Tuning a minibinder against an Eisenbergiella DUF2479 protein

The target is a DUF2479 domain-containing protein from Eisenbergiella, and the sequence used here may be just one domain of it. The site combines several strands with neighbouring loops, and presents a mixture of aromatic, aliphatic and charged side chains.

Target sequence: MSKIRFANDIEMEVYGVTQSGDTLHIEVDTADVNSVISKFRDNSAATSVMRYYVGTDLLRGYAGYAKLAGIQFVPDVLRDINYAIVDPATASGFQETRVDTVTVTMQKTQEGIDAITAQLANHENEISVLKTDMGALEKTILGGE

The starting design is a helical minibinder of 78 residues: MSDPSQLSPAERARQLRALRRGERALERNYARLQREERRAARQGPDSDPAAAYRRRKSMEQIEEVLAQTREWIAELES

A model of the two together, with the target as the first chain:
């Protein structure tokens, strides 16, 4: 199970997160577009840092991707094929699971970086940790790499 | 699957055809996943680690079911 943990420690289940330059694409298995928008739009306090987990493993941190740049709804996306169950009616020939998806595009901005800087100023006892967090968030955090 | 020793010649032929169709479908799906794996590798090893994990799990399931399917085919042809 994959998830994002926001800067305020709120968590959200996601299908996946991919990075392309200064943009993130966050895919969520839902038909509720407005619920997804509310978590990302104008919410830099939460979105200034997003930590991507697969299972219990922290795979990567993203800093400064705080501007909502796009959203896309795609119905009936293929999510799973159970190769133990034959179904001749499906394209794969096996049982398929299909879901509606919403993909959010977030963009890295100076405003997003400044929000992290403001958080540092508000947590005076955490200076050394947050300096490390900015460095660490630019790299993949995979256990024992 | 019914006991192979209890099948009429017509029943055996039907079962073999069904198993061969399943085998070909598994092979096509495995080949598709291999192509996706090669495409993902060109994009970089860390581009989408969750997709890579899910793809590996699917390929493992196909390998399992395909081995069983081939075992059943061999049994019916013996």
């Amino acid at each position: 199970m994959s998830k994002i943990r926001f800067a305020n420690d709120i968590e959200m289940e996601v299908y996946g997160v991919t990075q392309s330059g200064d943009t993130l694409h966050i895919e969520v298995d839902t038909a509720d577009v407005n619920s997804v928008i509310s978590k990302f739009r104008d919410n830099s306090a939460a979105t200034s840092v997003m930590r991507y987990y697969v299972g219990t493993d922290l795979l990567r941190g993203y800093a400064g991707y705080a501007k909502l740049a796009g959203i896309q709804f795609v119905p009936d996306v293929l999510r799973d094929i159970n190769y133990a169950i034959v179904d001749p009616a499906t394209a794969s020939g096996f049982q398929e699971t299909r879901v509606d998806t919403v993909t959010v595009t977030m963009q890295k901005t100076q405003e997003g970086i400044d929000a992290i800087t403001a958080q540092l100023a508000n947590h005076e006892n955490e200076i050394s940790v947050l300096k490390t967090d900015m460095g660490a968030l630019e790299k993949t955090i995979l256990g024992g790499e | 699957m019914s006991d192979p020793s209890q099948l009429s010649p017509a029943e055996r032929a039907r079962q073999l055809r069904a198993l061969r169709r399943g085998e070909r479908a598994l092979e096509r799906n495995y080949a598709r996943l291999q192509r996706e794996e090669r495409r993902a590798a060109r994009q970089g090893p860390d581009s989408d680690p969750a997709a890579a994990y899910r793809r590996r799990k699917s390929m493992e399931q196909i390998e399992e079911v395909l081995a069983q399917t081939r075992e059943w085919i061999a049994e019916l042809e013996s």

All structures here are computed, and each outcome comes from comparing predicted interfaces, with nothing measured.

At the start, A25 and L26 in the binder's first helix lie against target F94. Target Y83 is surrounded by binder L26, N29 and R32 from that helix and Q61 and I62 from the second. Over on the strands, binder D48, P49 and R54 meet target T18, L59 and Y15, respectively.

The first variant, L26Q, ranks worse than the starting design. The leucine sits against the rings of target Y83 and F94, whereas the glutamine ends up at target Q72 and the backbone of F73, with the binder in a different pose. A polar amide is probably a poor partner for that aromatic pair.

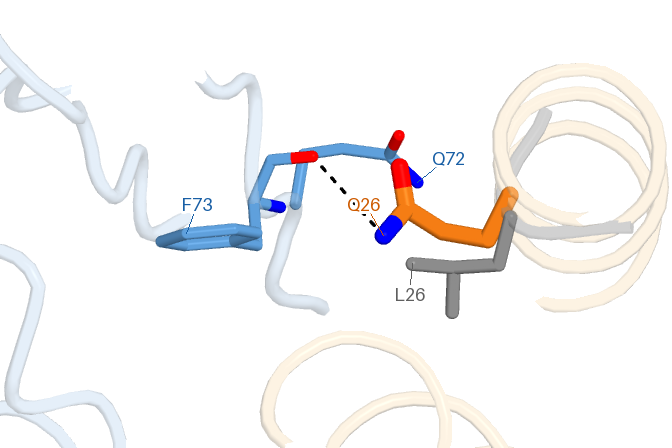
L26Q near target Q72 and F73, with the old binder overlaid on the new pose, the old side chain gray, the new one orange and target residues blue. In every panel, a dashed line is a polar contact in that particular model; the description keeps to bonds found in a majority of the models.

S58K, in the second helix, leaves the ranking about where it was. Serine only grazes target Y83, while lysine lies along it, forms a salt bridge with target D80 and hydrogen-bonds to the backbone of I81. These contacts look useful but bring no clear gain here, so the starting design stays.

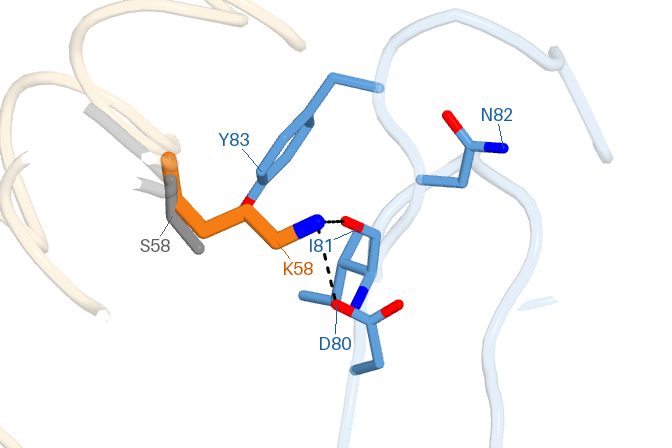
S58K beside target D80, I81, N82 and Y83.

With Y53R, also in the second helix, the design is predicted to bind far more weakly. The tyrosine has no steady contact with the target, yet the arginine variant cannot be placed reliably. The contacts do not explain this.

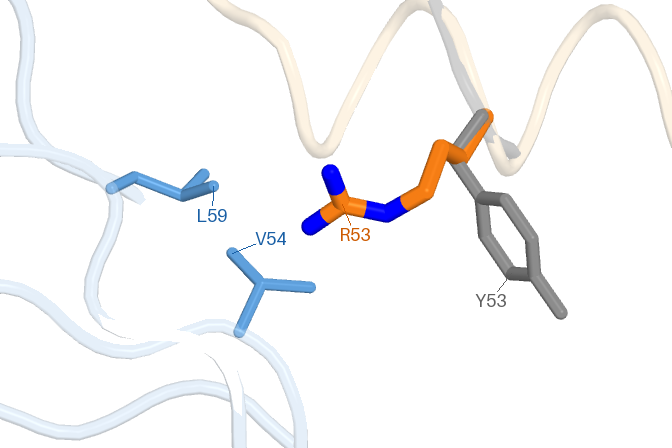
Y53R overlaid on the earlier pose, with target V54 and L59.

L26I ranks far worse. Where leucine rests on target Y83 and F94, its isomer leaves the binder without a convincing pose. Isoleucine is just as greasy but branches next to the backbone, so shape seems to matter here as well as hydrophobicity.

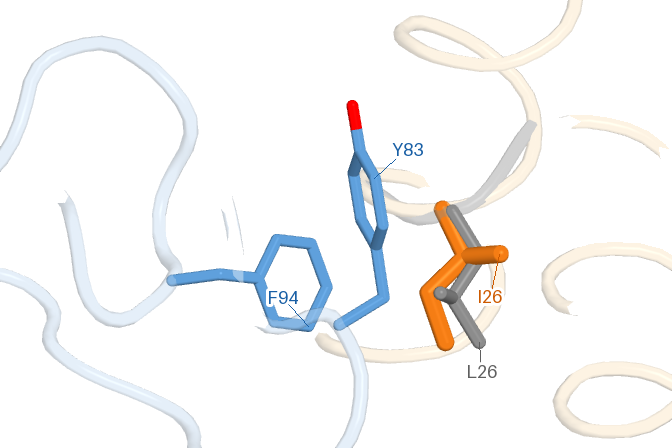
L26I overlaid on the earlier pose, with target Y83 and F94.

The triple replacement G22V/P49I/R54M is predicted to bind much more weakly. In the binder, G22 just brushes target F94, P49 begins the second helix against target L59, and R54 both lies on and hydrogen-bonds to target Y15. No dependable pose emerges afterwards. Methionine cannot reproduce arginine's hydrogen bonds, but the blame cannot be assigned to one change.

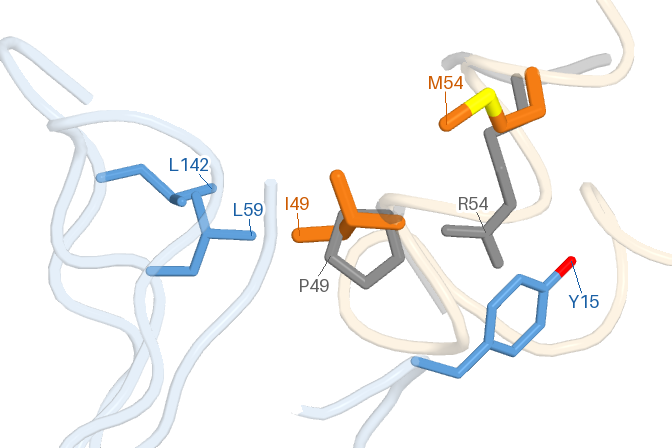
R54M and P49I on the earlier pose, with target Y15, L59 and L142.

G22V/S58K/E60D ranks better and becomes the best design so far. Valine gives the first helix a small hydrophobic side chain that reaches target V86 and F94, and lysine again engages target D80, I81 and Y83. Binder position 60 makes no lasting contact with either acid. Elsewhere, binder N29 gains a hydrogen bond to target Y83, and the backbone of binder P45 and S47 bonds to target R60. Since S58K alone changed little, the replacements may be cooperating. All three are carried forward.

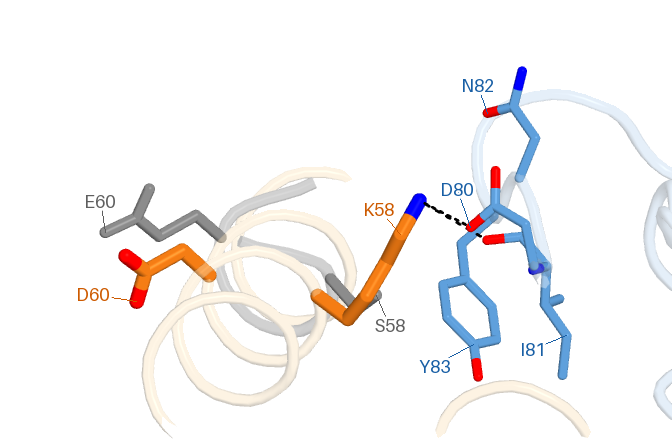
S58K and E60D, with target D80 through Y83.

Against this new background, L26Y/D48Y/V65M ranks worse. Binder Y26 keeps both aromatic partners and adds a hydrogen bond to the backbone of target Y83, while M65 remains as peripheral as the valine was. In the binder's loop, D48 had been hydrogen-bonding to target Y52 and the V17 backbone, and tyrosine offers only packing in return. Binder D46 gains a salt bridge to target R60, but the loop's backbone bonds to that arginine go, as does the contact of binder V22 with target F94. The larger side chains may be unseating their neighbours.

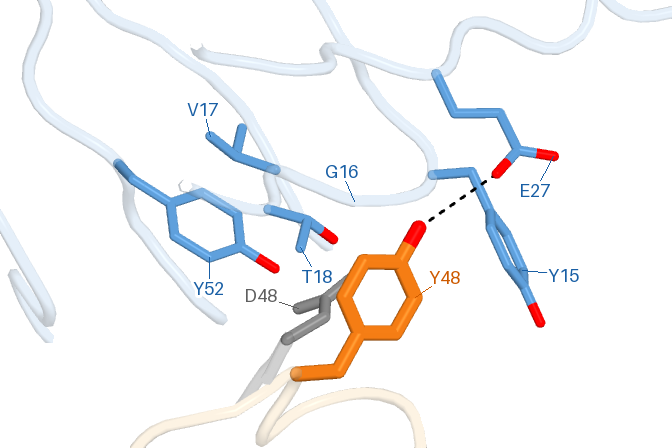
D48Y among target Y15, G16, V17, T18, E27 and Y52.

A25L/Y30L/Y53R is predicted to bind more weakly. Binder L25 touches target F94 as alanine did, position 30 stays off the interface, and R53 only skims target V54. The binder's loop loses its backbone bonds to target R60 and its packing on G16, which may account for the decline, though the responsible replacement is unclear.

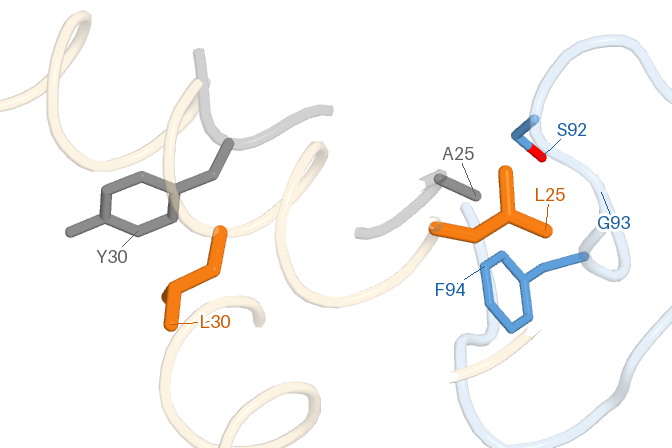
A25L and Y30L, with target S92, G93 and F94.

D48L/A50M/K58F ranks far worse. It removes the aspartate that bonds to target V17 and Y52 and the lysine that pairs with target D80, and enlarges an alanine already close to target Y52, V54 and L59. No reliable complex results. Lost polar contacts and crowding are both plausible causes.

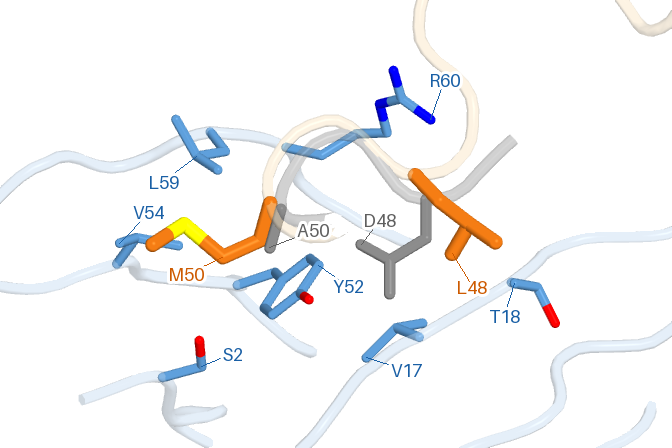
D48L and A50M on the earlier pose, with target residues including V17, Y52, V54 and L59.

Much weaker binding is also predicted for L26K/A50I/Q61H, whose placement is uncertain. A charge replaces the leucine on target Y83 and F94, a branched side chain replaces the small binder A50, and histidine replaces a glutamine that hydrogen-bonds to target N82 and the Y83 backbone. Any of these could be costly.

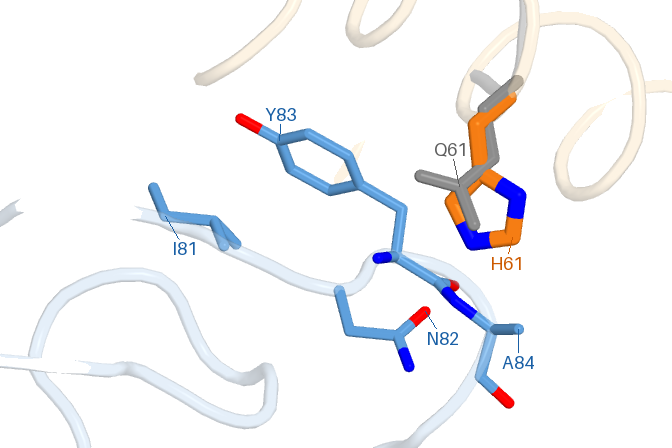
Q61H on the earlier pose, with target I81 through A84.

P49L/Y53R/Q61P ranks far worse and finds no well-defined pose. Binder P49 had nestled against target Y52, L59 and R60, and binder Q61 against target N82 and Y83, while Y53 had no steady partner. Proline suits the start of a helix but usually disrupts the middle, so the binder's second helix itself may suffer.

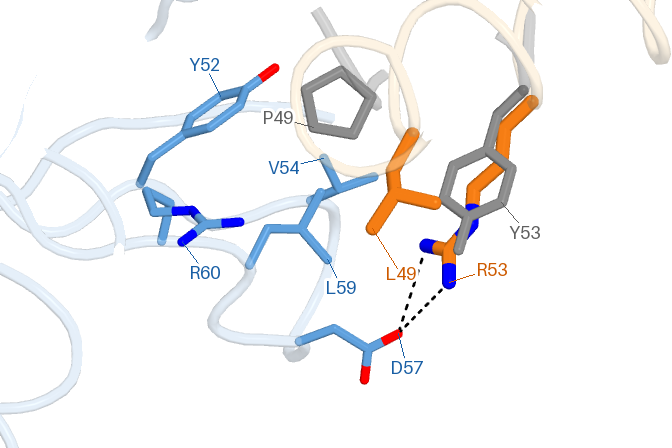
P49L and Y53R, with target Y52, V54, D57, L59 and R60.

On its own, R54Y is predicted to bind far more weakly. Arginine lies against target Y15 and hydrogen-bonds to both its backbone and its side chain. Tyrosine bonds to target D80 instead, and the binder's loop loses contacts with target R60 and G16. This suggests that the arginine holds that end of the binder in register on the strands.

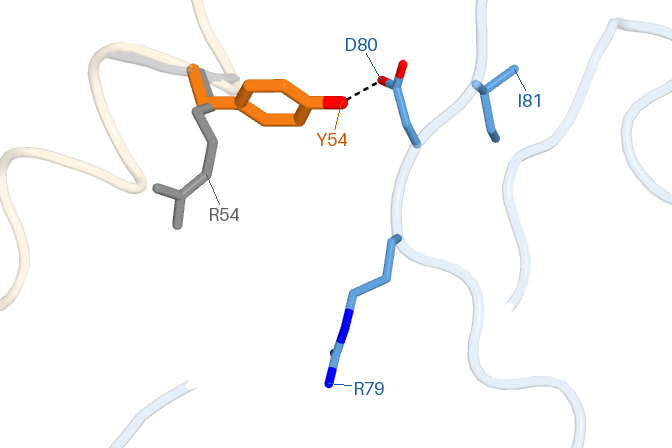
R54Y near target R79, D80 and I81, with the old binder overlaid on the new pose.

Y53R, now made alone on the design carrying G22V/S58K/E60D, ranks better and is kept. In place of a tyrosine with no steady partner, arginine forms a salt bridge with target D57. The same replacement ranked far worse on the starting design, and both combinations containing it also lost ground. It probably helps only when the rest of the interface positions it to reach the aspartate.

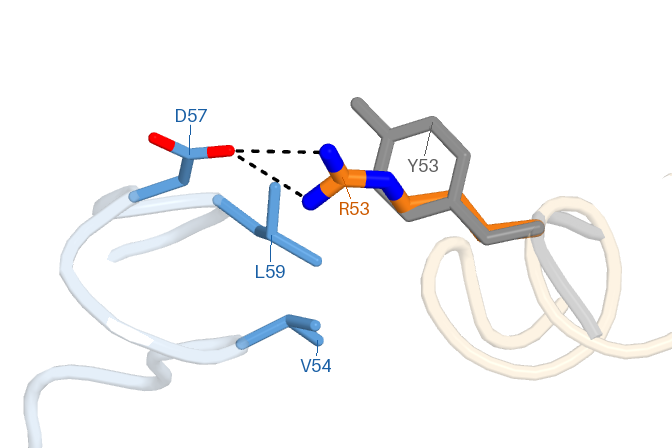
Y53R with target V54, D57 and L59.

A25R/P45D/V65A ranks worse than that design. Binder R25 still meets target F94 and adds G93, D45 retains the backbone bond to target R60, and A65 gives up a faint contact with target Y83 and A84. These modest changes offer no clear explanation.

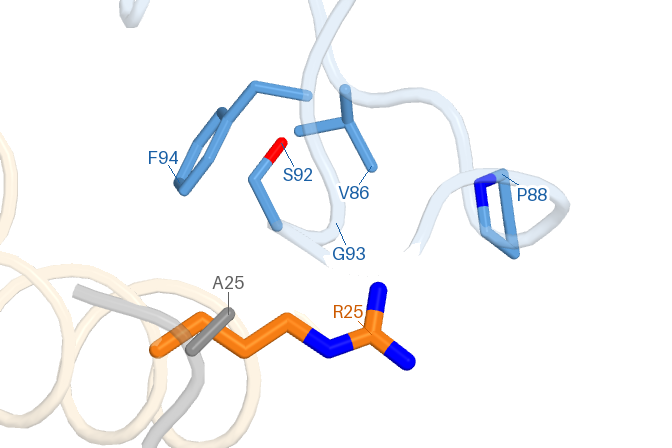
A25R beside target V86, P88, S92, G93 and F94.

P45Q, in the binder's loop, is predicted to bind more tightly and joins the best design so far. Proline and glutamine make the same backbone hydrogen bond to target R60, so no new contact accounts for the gain. Perhaps the loop settles more easily without the proline ring.

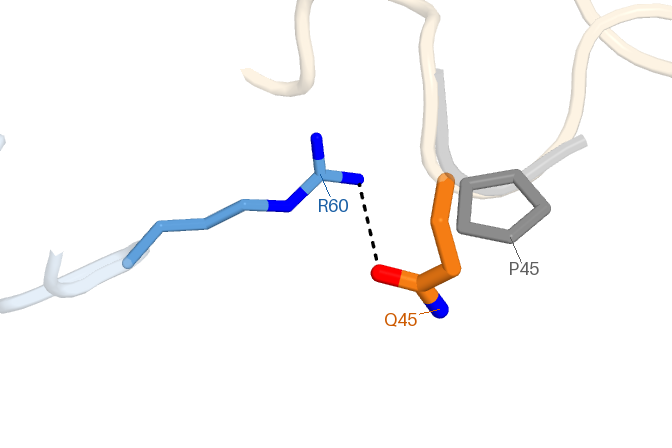
P45Q next to target R60.

K58L ranks far worse. Leucine could in principle lie on target Y83, but it cannot supply lysine's salt bridge to target D80 or its hydrogen bond to the I81 backbone, and the binder no longer docks convincingly. The charged tip appears to be what counts.

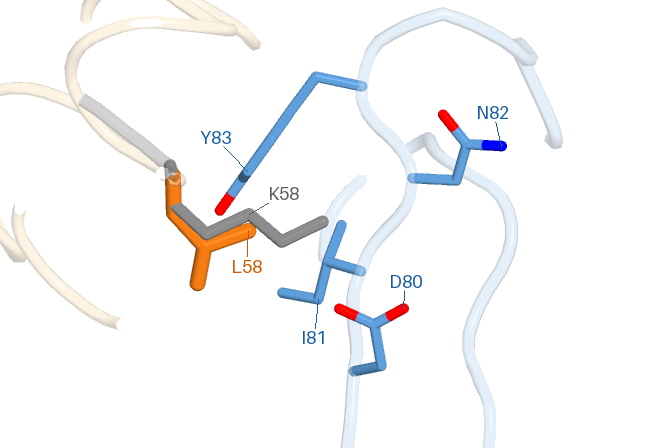
K58L on the earlier pose, with target D80 through Y83.

For Q45E/D46F/Q61A, the prediction is much weaker binding, with no trustworthy pose. Binder Q45 and D46 had hydrogen-bonded through their backbones to target R60 and Q19, and new side chains could alter the loop shape that permits this. Alanine also removes the amide that bonds to target N82. The effects cannot be separated.

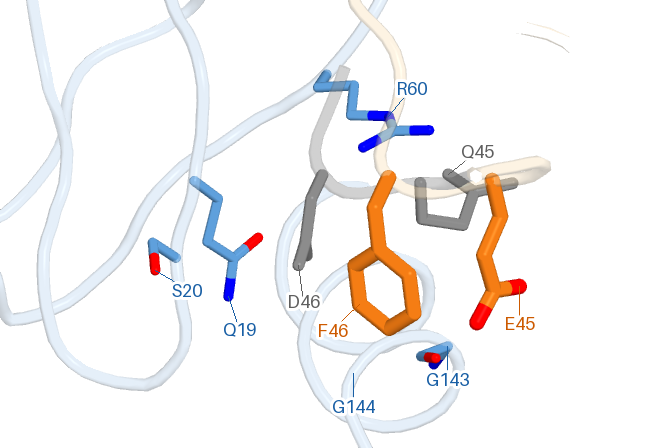
D46F and Q45E, with target residues including Q19, S20 and R60.

R54N ranks far worse. Asparagine is polar but apparently too short to reach target Y15 as arginine does, and it finds no stable substitute. Binder D46 also lets go of target Q19, and binder D48 of target G16. As with tyrosine here, the damage spreads into the loop.

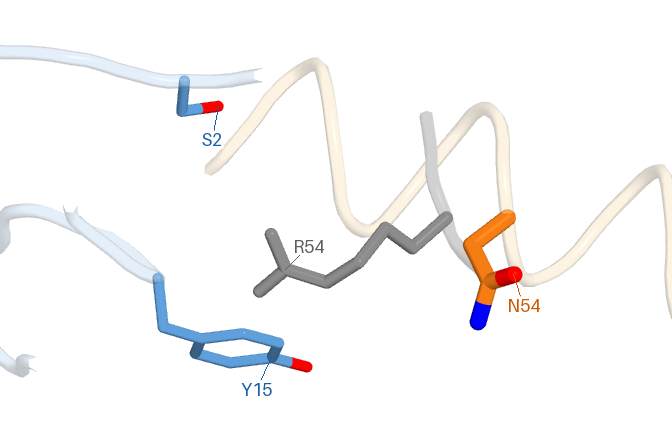
R54N with target S2 and Y15.

K58S, which restores the original serine, is predicted to bind far more weakly. The bonds to target D80 and I81 vanish, leaving a glancing touch on Y83. Binder V22 also loses target V86, and binder N29 and Q45 lose their hydrogen bonds to target Y83 and R60. The lysine that made little difference at the start now seems to steady both ends of the interface.

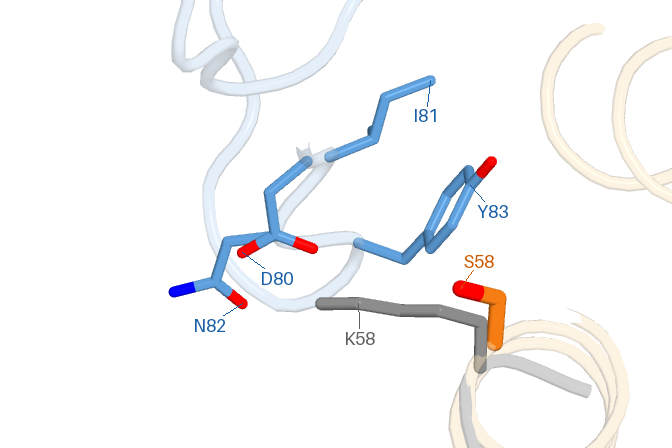
K58S beside target D80, I81, N82 and Y83.

The best design overall carries G22V/P45Q/Y53R/S58K/E60D, ranks far better than the start and has a confidently predicted interface. Its sequence is: MSDPSQLSPAERARQLRALRRVERALERNYARLQREERRAARQGQDSDPAAARRRRKKMDQIEEVLAQTREWIAELES

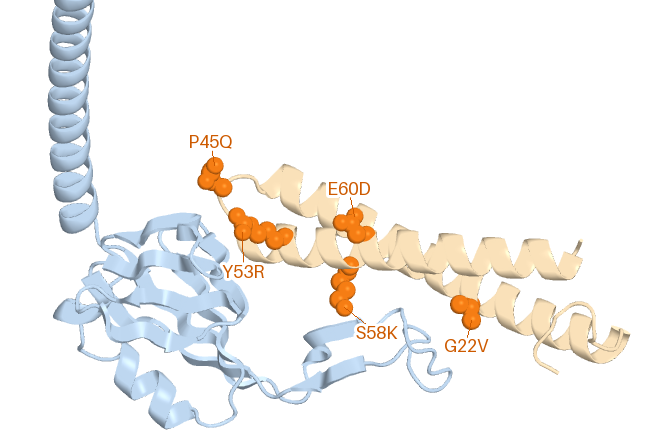
The final complex, with the target pale blue, the binder pale orange and side chains that differ from the start as orange spheres.

The predictions favor a binder that covers target Y83 and F94 while fastening to the strands through polar contacts. On the aromatic side, that means leucine at binder position 26, where glutamine and isoleucine both fare worse, supported by V22, A25 and I62 and by hydrogen bonds from N29, R32 and Q61. The clearest preferences are for long, positive binder side chains: R54 on target Y15, K58 at target D80 and I81, and, given a suitable background, R53 opposite target D57.

In and beside the binder's loop, the predictions favor glutamine over proline at 45, a backbone able to bond to target Q19 and R60, and compact D48, P49 and A50 against target Y52, although those three were changed only in combinations. They argue against trading R54 or K58 for uncharged side chains and, less certainly, against bulky residues around position 48 or a proline in the middle of the second helix.